# Two Binder Helices on a Monooxygenase-Family Protein

The target is an antibiotic biosynthesis monooxygenase family protein from *Pseudomonas*, possibly one domain of it.

Target sequence: MFARVMTIQIQSGKLEEATAVYRDYVLPVARQQKGFVSALLLTDARTGKAVSTTVWETEANQNADAANGYIQRELARIGTLIVTPPTQEAFEVSVHTYS

Starting design, a small helical binder: SNAGGIPTPRQRADHRYFARQTEDLIAHIRSVELSPDEIREYREVVIAFFRMAAGFSPADTSREALAYAERAKAARTSEELVAFLEILLPLLRR

A model of the two together, with the target as the first chain:
């Protein structure tokens, strides 16, 4: 399994709106993609920092999702809500569990 | 300082990120046939990209990017969308 981690600094007072964009647009679209496993959005209301982790079954599934224009659509929807462009990192998932 | 023309190191890093996203979007639009609804959606994306570039740029580049955001409202075809994105790339690479 492979993960993309996005780190995002949200503008003051925009965290609820950014969370709603993630819940109502980003997540439903990601769940429809081939090889989607799980997603997690972490937020810190004191700093406005957000971290998004999306997990795919294969590296090929992750790469295909990155090539279909969805990242650019997401970026356009959050563009007025962020302080700087997101940073992103890719990882292989070594341990993945649910309770 | 943002003295109107020279990007800071942070602005250059932001511009490299947006340039990559712009190139990927051009490649995507060229690889598919867009419906009228998708053209409208990607027109809004192109407008948003010029506005974000303006927000992460020195004042002279910012003013120019905002002017292109207004002009991009007239785009009606995939070819026009790509043409605007190809204008954006040099702005991000100054």

All structures and outcomes here are computed: each change in binding was judged by the interface score of a structure prediction model, and nothing was tested in a laboratory.

## Helix 1 from P85 to N68

Trial 1 made two replacements in the binder's helix 1, F18E and L25E. The starting design served as the template, the best design so far. The pair was far inferior by the score, and the template stayed as it was. In it, F18 lay against the target's L75 and P85, and L25 against the target's Q72. The variant had no dependable predicted pose, so its new contacts cannot be read. A likely reason is that E18 put a negative charge where a nonpolar ring had met nonpolar residues.

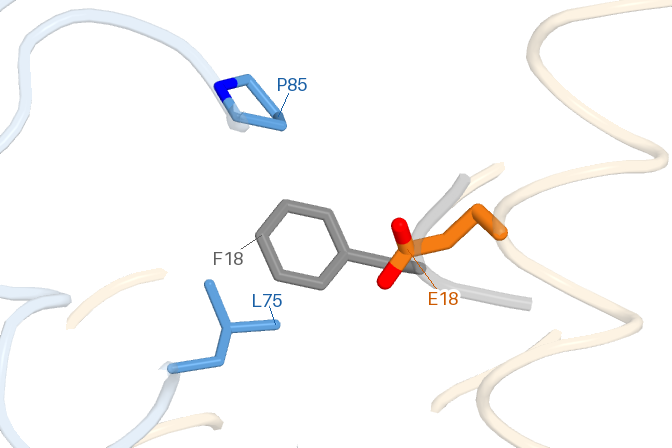
F18E beside the target's L75 and P85, with the old side chain gray, the new one orange and the target's residues blue; the variant is laid onto the earlier pose. In every panel, a dashed line is a polar contact in that particular model; the text counts only contacts that most of the models share.

Trial 2 combined F18R in helix 1 with A48Q in helix 2. The calculation strongly disfavored it, and the template was kept. F18 had covered the target's L75 and P85, while the small A48 sat against the target's A76. Again the model gave no trustworthy placement. R18 carries a positive charge into the same nonpolar spot, which may explain part of the loss; what the bulkier, polar Q48 contributed cannot be separated.

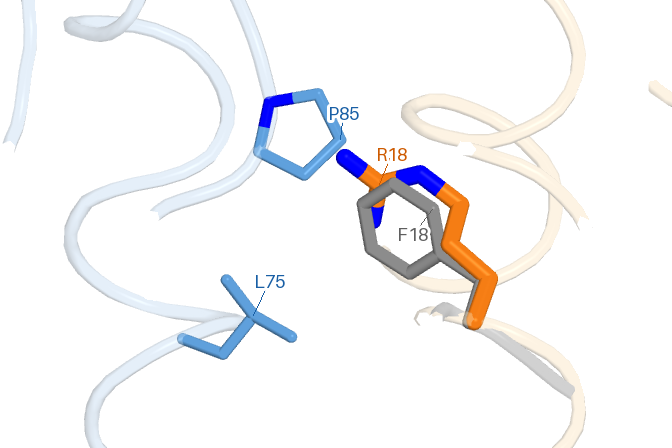
F18R near the target's L75 and P85, with the variant laid onto the earlier pose.

Trial 3 changed both ends of helix 1, with D14E and H28M. By the score the variant was plainly inferior, so neither replacement was carried forward. E14 kept D14's contact with the target's P85, and also its negative charge. M28 still touched the target's N68 and G69, as H28 had, but H28's hydrogen bond to the backbone of N68 was gone. Methionine's side chain is a poor hydrogen-bonding partner, so that lost bond is the probable cost.

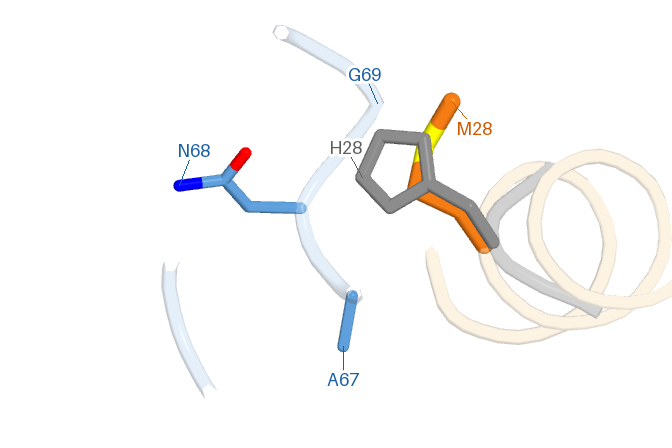
H28M beside the target's A67, N68 and G69.

Trial 4 paired Y17F with L25R, both in helix 1. The result was far inferior by the score, leaving the template unchanged. Y17 had rested on the target's P85 and P86, and L25 on Q72. No reliable pose came out for the variant. Y17F removes only a hydroxyl group, whereas L25R swaps a nonpolar side chain for a charged one. The larger chemical change was therefore at position 25, but the pair cannot show which replacement mattered.

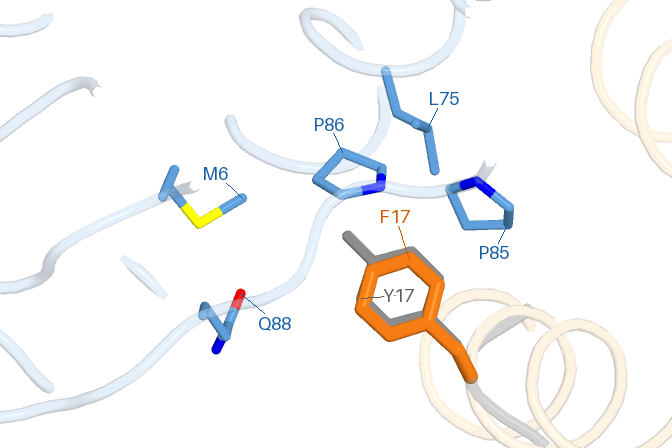
Y17F near the target's L75, P85 and P86, with the variant laid onto the earlier pose.

## Both helices around L75 and A76

Trial 5 joined F18L in helix 1 to A48R in helix 2. The calculation strongly disfavored the pair, and the template stood. R48 still met the target's A76, as A48 had. L18 made only slight contact with L75 and lost P85. Nearby, the binder's Y17 gained L75, while its F56 let go of V83 and T84. Leucine is smaller than phenylalanine and has no aromatic ring, which may be why it covered less of the target, though A48R may also have played a part.

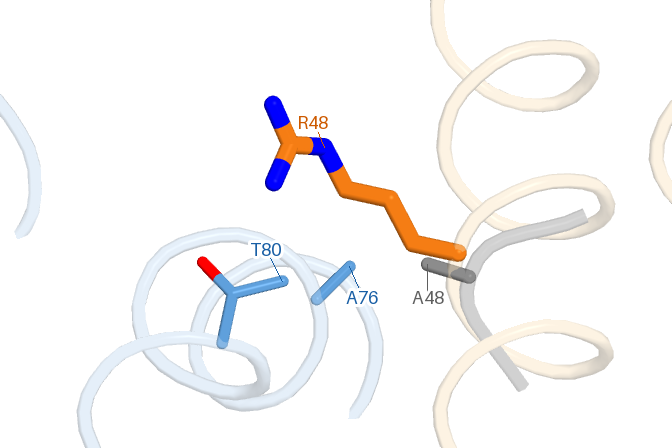
A48R beside the target's A76 and T80.

Trial 6 brought together Q21A in helix 1 and F56S in helix 2. It proved far inferior by the score and was not kept. In the template, Q21 formed a hydrogen bond with the target's Q72, and F56 lay across V83, T84 and P85. No dependable pose was predicted. Alanine cannot make a side-chain hydrogen bond, and serine is small and polar where a large aromatic ring had been, so either replacement, or both, could account for the drop.

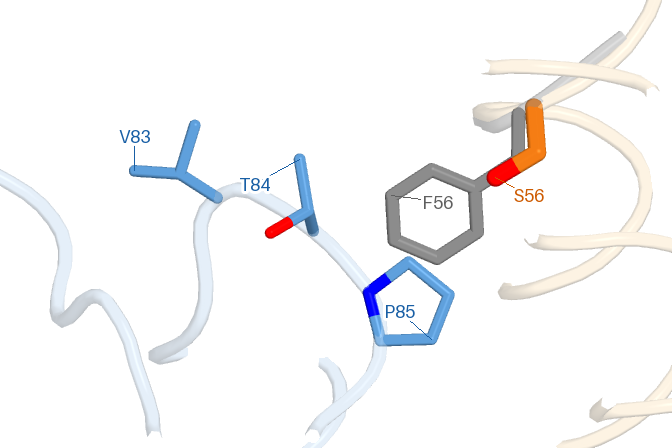
F56S near the target's V83, T84 and P85, with the variant laid onto the earlier pose.

Trial 7 placed F18Y in helix 1 and R71E in helix 3. The variant was plainly inferior by the score, and the template remained. Y18 held on to the target's P85 but lost L75, which the binder's Y17 picked up; F56 lost V83. Tyrosine's added hydroxyl may suit the nonpolar L75 less well. Position 71 had no lasting contact with the target before or after, so the contacts do not show whether R71E mattered.

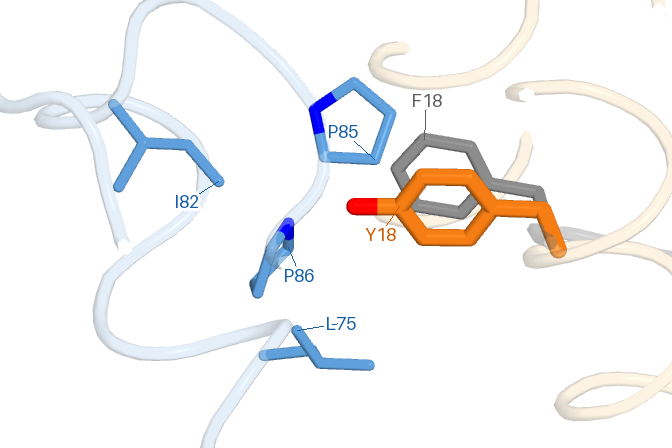
F18Y beside the target's L75, I82, P85 and P86.

Trial 8 tested F18W in helix 1 with M52L in helix 2. By the score it was about level with the template, which was retained. W18 kept the target's L75 but lost P85. L52 kept G79, gave up L75 and reached T80. Around them, Y17 gained L75, F49 moved from L75 to A76, and F56 lost V83 and T84. All the side chains involved are largely nonpolar or aromatic, so gains and losses of a similar kind may have balanced.

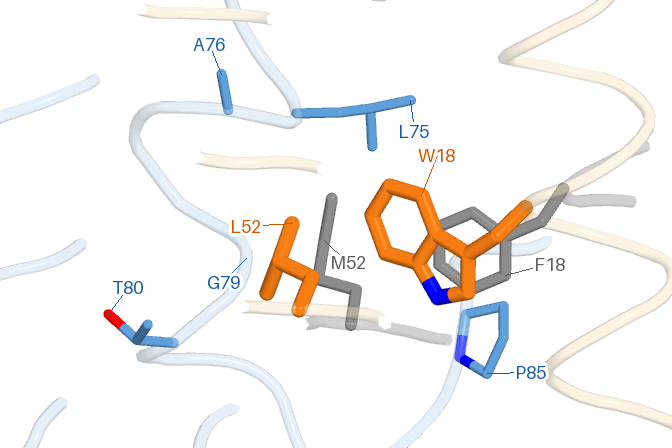
F18W and M52L around the target's L75, A76, G79, T80 and P85.

## Between the Q72 edge and the P85 loop

Trial 9 combined D14Y in helix 1 with F49Y in helix 2. The score put it roughly even with the template, and neither replacement was carried forward. D14 had touched the target's P85; Y14 lay on I82 and T84 instead. Y49 kept F49's contacts with Q72 and L75, added A76, and made a hydrogen bond to the backbone of Q72. Y17 also gained L75. Against this, F18 lost P85, and F56 lost T84 and P85, so the new aromatic contacts were perhaps paid for by old ones.

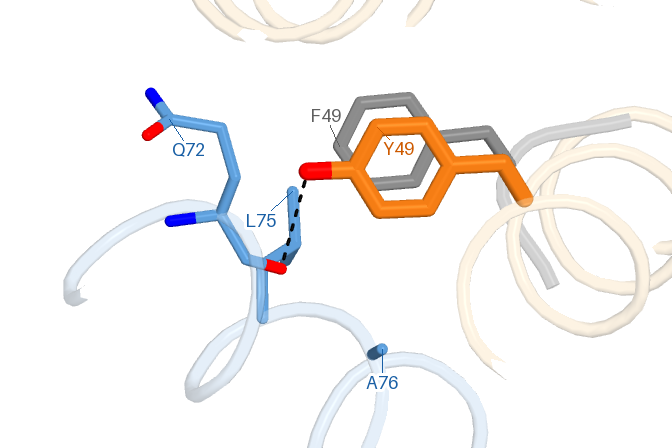
F49Y beside the target's Q72, L75 and A76.

Trial 10 made two replacements in helix 2, E41Y and F49Y. The calculation strongly disfavored them, and the template was unchanged. E41 had formed a salt bridge with the target's R73, while F49 rested on Q72 and L75. The variant had no trustworthy pose. Tyrosine has no negative charge to offer R73, a plausible cause of the loss, although F49Y was present as well.

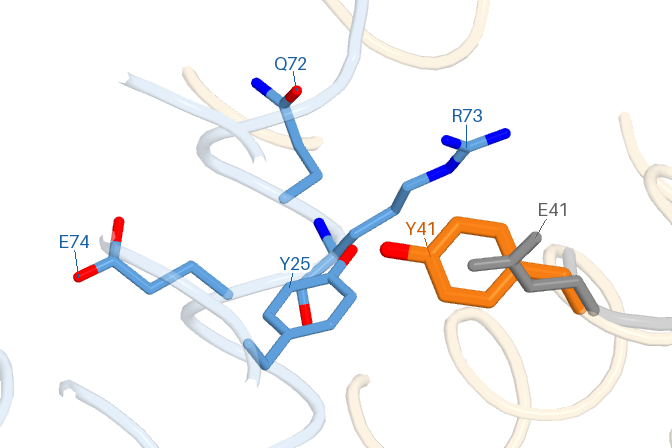
E41Y near the target's Q72, R73 and E74, with the variant laid onto the earlier pose.

Trial 11 put F18Y in helix 1 together with F49L in helix 2. It was far inferior by the score, and the template was kept. F18 had covered the target's L75 and P85, and F49 its Q72 and L75. The model found no reliable arrangement for the variant. Both replacements alter aromatic side chains that met at L75, one by adding a polar group and the other by removing the ring, so a weakened nonpolar contact there is a reasonable inference.

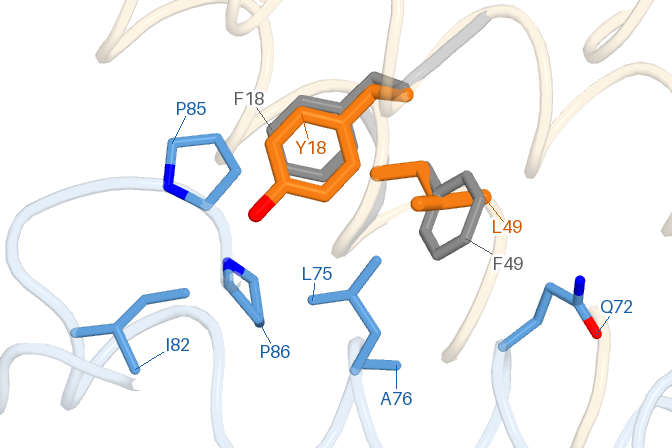
F18Y and F49L around the target's Q72, L75, A76 and P85, with the variant laid onto the earlier pose.

Trial 12 changed helix 1 twice, with D14W and D24E. The variant was far superior by the score and became the new template, with both replacements carried forward. D14 had met only the target's P85. W14 spread over I82, V83, T84, P85 and P86 and formed a hydrogen bond to the backbone of V83. D24 had made slight contact with the target's Q72, to which E24 now formed a hydrogen bond. A13 gained P85 and Y17 gained L75, while F18 lost P85 and F56 lost V83 and T84. A large aromatic side chain probably suits this mostly nonpolar loop better than a small charged one, but the share due to D24E was not isolated.

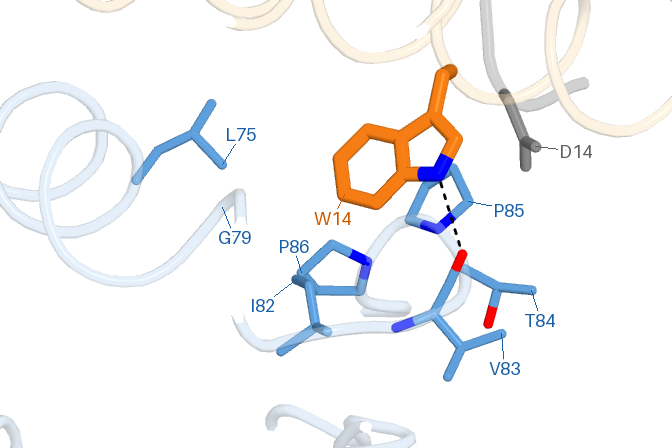
D14W on the target's loop, with I82, V83, T84, P85 and P86 drawn.

## Helix 2 beside R73

Trial 13 set E24Y in helix 1 alongside E41K in helix 2. Measured against the new template, it was plainly inferior by the score and was not adopted. Y24 only brushed the target's Q72, without E24's hydrogen bond. At position 41, the salt bridge with the target's R73 gave way to K41, a second positive charge close by. Repulsion between like charges is the likely reason, with the lost hydrogen bond a possible addition.

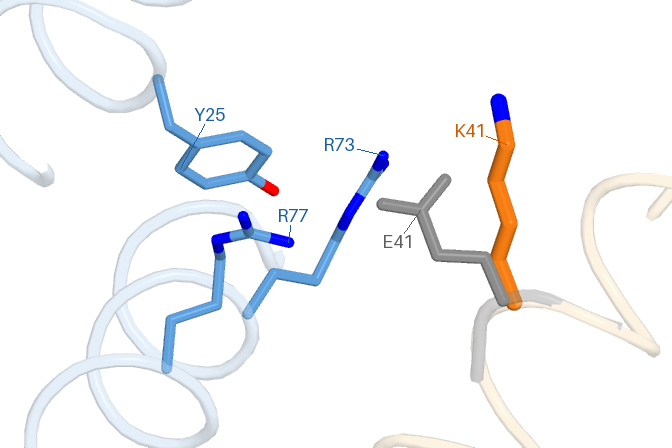
E41K beside the target's R73 and R77.

Trial 14 joined Y17Q in helix 1 to E41H in helix 2. The calculation strongly disfavored the pair, so the template stood. Y17 had lain against the target's L75, P85 and P86, and E41 had paired with R73. No dependable pose was predicted. Q17 lacks an aromatic ring and H41 lacks glutamate's negative charge, so both sites may have suffered; the trial does not separate them.

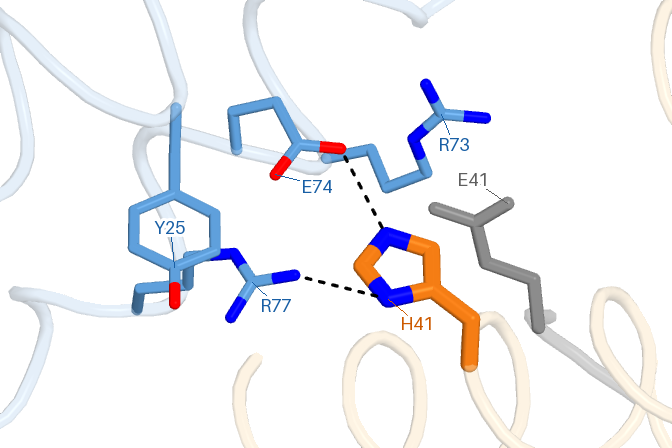
E41H near the target's R73, E74 and R77.

Trial 15 replaced two residues of helix 2, V45A and F49Y. This variant was far inferior by the score, and the template was retained. V45 had rested on the target's Q72, R73 and A76; A45 grazed only R73 and A76. Y49 kept Q72 and L75, added A76, and gained a hydrogen bond to the backbone of Q72. A13 lost P85. Alanine's smaller side chain covers less, which may explain the result, since the contacts at position 49 did not shrink.

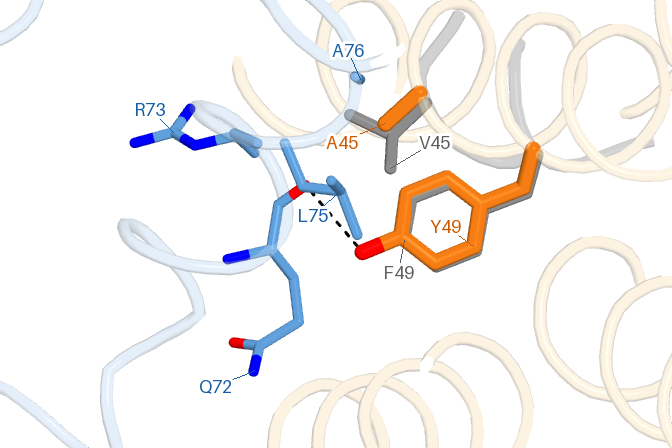
V45A and F49Y beside the target's Q72, R73, L75 and A76.

## The I82 to P86 loop and the N68 end

Trial 16 paired W14L in helix 1 with F49T in helix 2. It was strongly disfavored by the calculation, and W14 and F49 were kept. L14 held the target's I82, T84 and P85 but lost V83, P86 and the hydrogen bond to V83's backbone. T49 barely reached A76, having lost Q72 and L75. E41 no longer lay against R73, nor V45 against A76. New contacts from F56 to G79 and T80, and a hydrogen bond from Q21's backbone to Q72, did not make up for this. Both replacements traded an aromatic side chain for a smaller one, the probable cause.

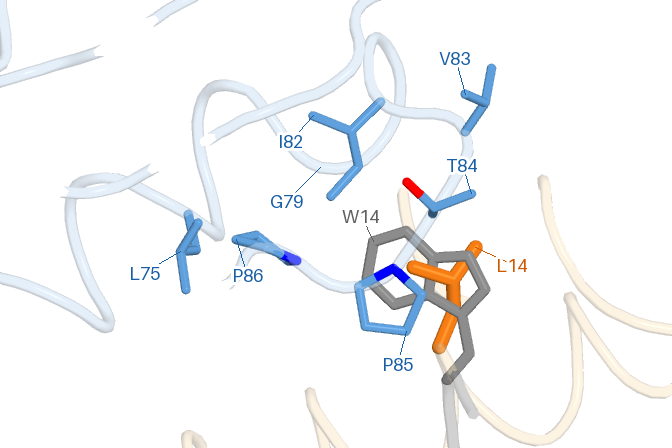
W14L on the target's loop, with I82, V83, T84, P85 and P86 drawn.

Trial 17 tested the neighboring replacements E24A and L25N in helix 1. The variant was far inferior by the score, leaving the template in place. E24's hydrogen bond to the target's Q72 and L25's contact with the same residue both disappeared; A24 just touched A67, and N25 just touched A67 and N68. The whole pose shifted. W14 lost V83, including the backbone hydrogen bond, and F18 lost L75. R10 gained a hydrogen bond to the backbone of I82, H28 reached A67 and Y42 reached N68. Loss of the polar link at 24 and of nonpolar bulk at 25 may both have contributed.

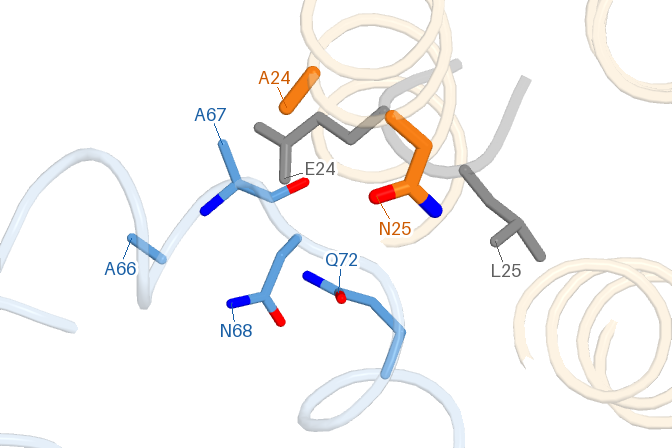
E24A and L25N near the target's A67, N68 and Q72.

Trial 18 combined L25I in helix 1 with E41L in helix 2. The calculation strongly disfavored it, and the template did not change. I25 left the target's Q72 for faint contact with A67 and G69. L41 lay against N68, without the salt bridge to R73. The pose shifted here too: W14 lost V83 and its hydrogen bond there, and Q21 lost L75. R10 gained hydrogen bonds to the backbone of I82 and V83, and Y17 gained one to Q72. An uncharged side chain at 41 leaves R73 without its partner, a likely cost, though L25I was not tested apart from it.

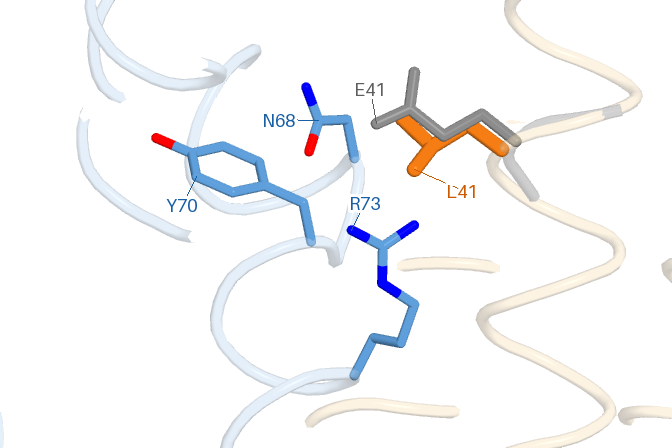
E41L near the target's N68 and R73, with the old binder laid onto the new pose.

## Helix 2 near G79 and T80

Trial 19 made two replacements in helix 2, M52L and G55R. The variant was superior by the score, a plain gain, and both replacements were carried forward. L52 kept M52's contacts with the target's L75 and G79 and added T80. G55 had made no lasting contact, whereas R55 lay against T80. Glycine has no side chain to reach across with, so the longer arginine probably helped, but the pair does not divide the credit.

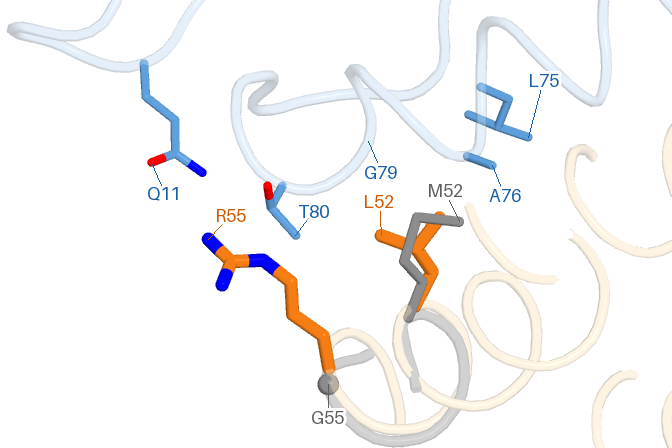
M52L and G55R beside the target's L75, G79 and T80.

## What this target wants from a binder

The variant from trial 19 was the best design overall, far superior to the starting design by the score. It carries D14W, D24E, M52L and G55R, and its interface was predicted with confidence.

Final design: SNAGGIPTPRQRAWHRYFARQTEELIAHIRSVELSPDEIREYREVVIAFFRLAARFSPADTSREALAYAERAKAARTSEELVAFLEILLPLLRR

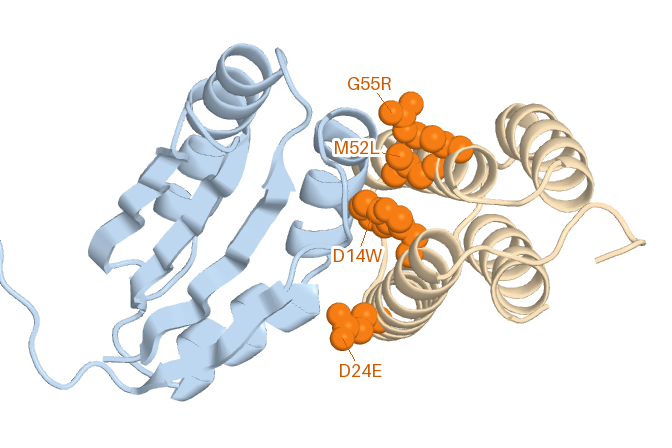
The whole final complex, with the target pale blue, the binder pale orange and the side chains that differ from the starting design shown as orange spheres.

On the target's loop from I82 to P86, the predictions favor broad aromatic side chains at binder positions 14 and 17. At 14, tryptophan came with the largest gain, tyrosine was about neutral, and leucine and glutamate came with losses, each alongside another replacement. Y17 is best kept, though its two replacements were never tested alone.

Around the target's L75 and A76, they favor nonpolar or aromatic side chains at 18, 45, 49 and 52. At 18, charged residues, leucine and tyrosine all accompanied losses, and only tryptophan held level. At 49, phenylalanine is the safest choice: tyrosine was neutral once but otherwise appeared in poor pairs. V45 and A48 are also best left alone, and leucine at 52 is compatible with the best result.

Beside the target's R73, position 41 calls for a negative charge. Tyrosine, lysine, histidine and leucine there all accompanied losses, and lysine adds a like charge.

Near Q72 and N68, the predictions favor keeping Q21, L25 and H28. Every replacement of L25 appeared in a far inferior pair, but never by itself. Glutamate at 24 is favored over tyrosine or alanine, more tentatively, because its hydrogen bond to Q72 does not appear among the final design's contacts. Near T80, arginine at 55 is a reasonable choice on the evidence of one pair.

What to avoid, then, is charge against L75 and P85, small side chains where broad ones cover the target, and anything that leaves R73 without its negative partner.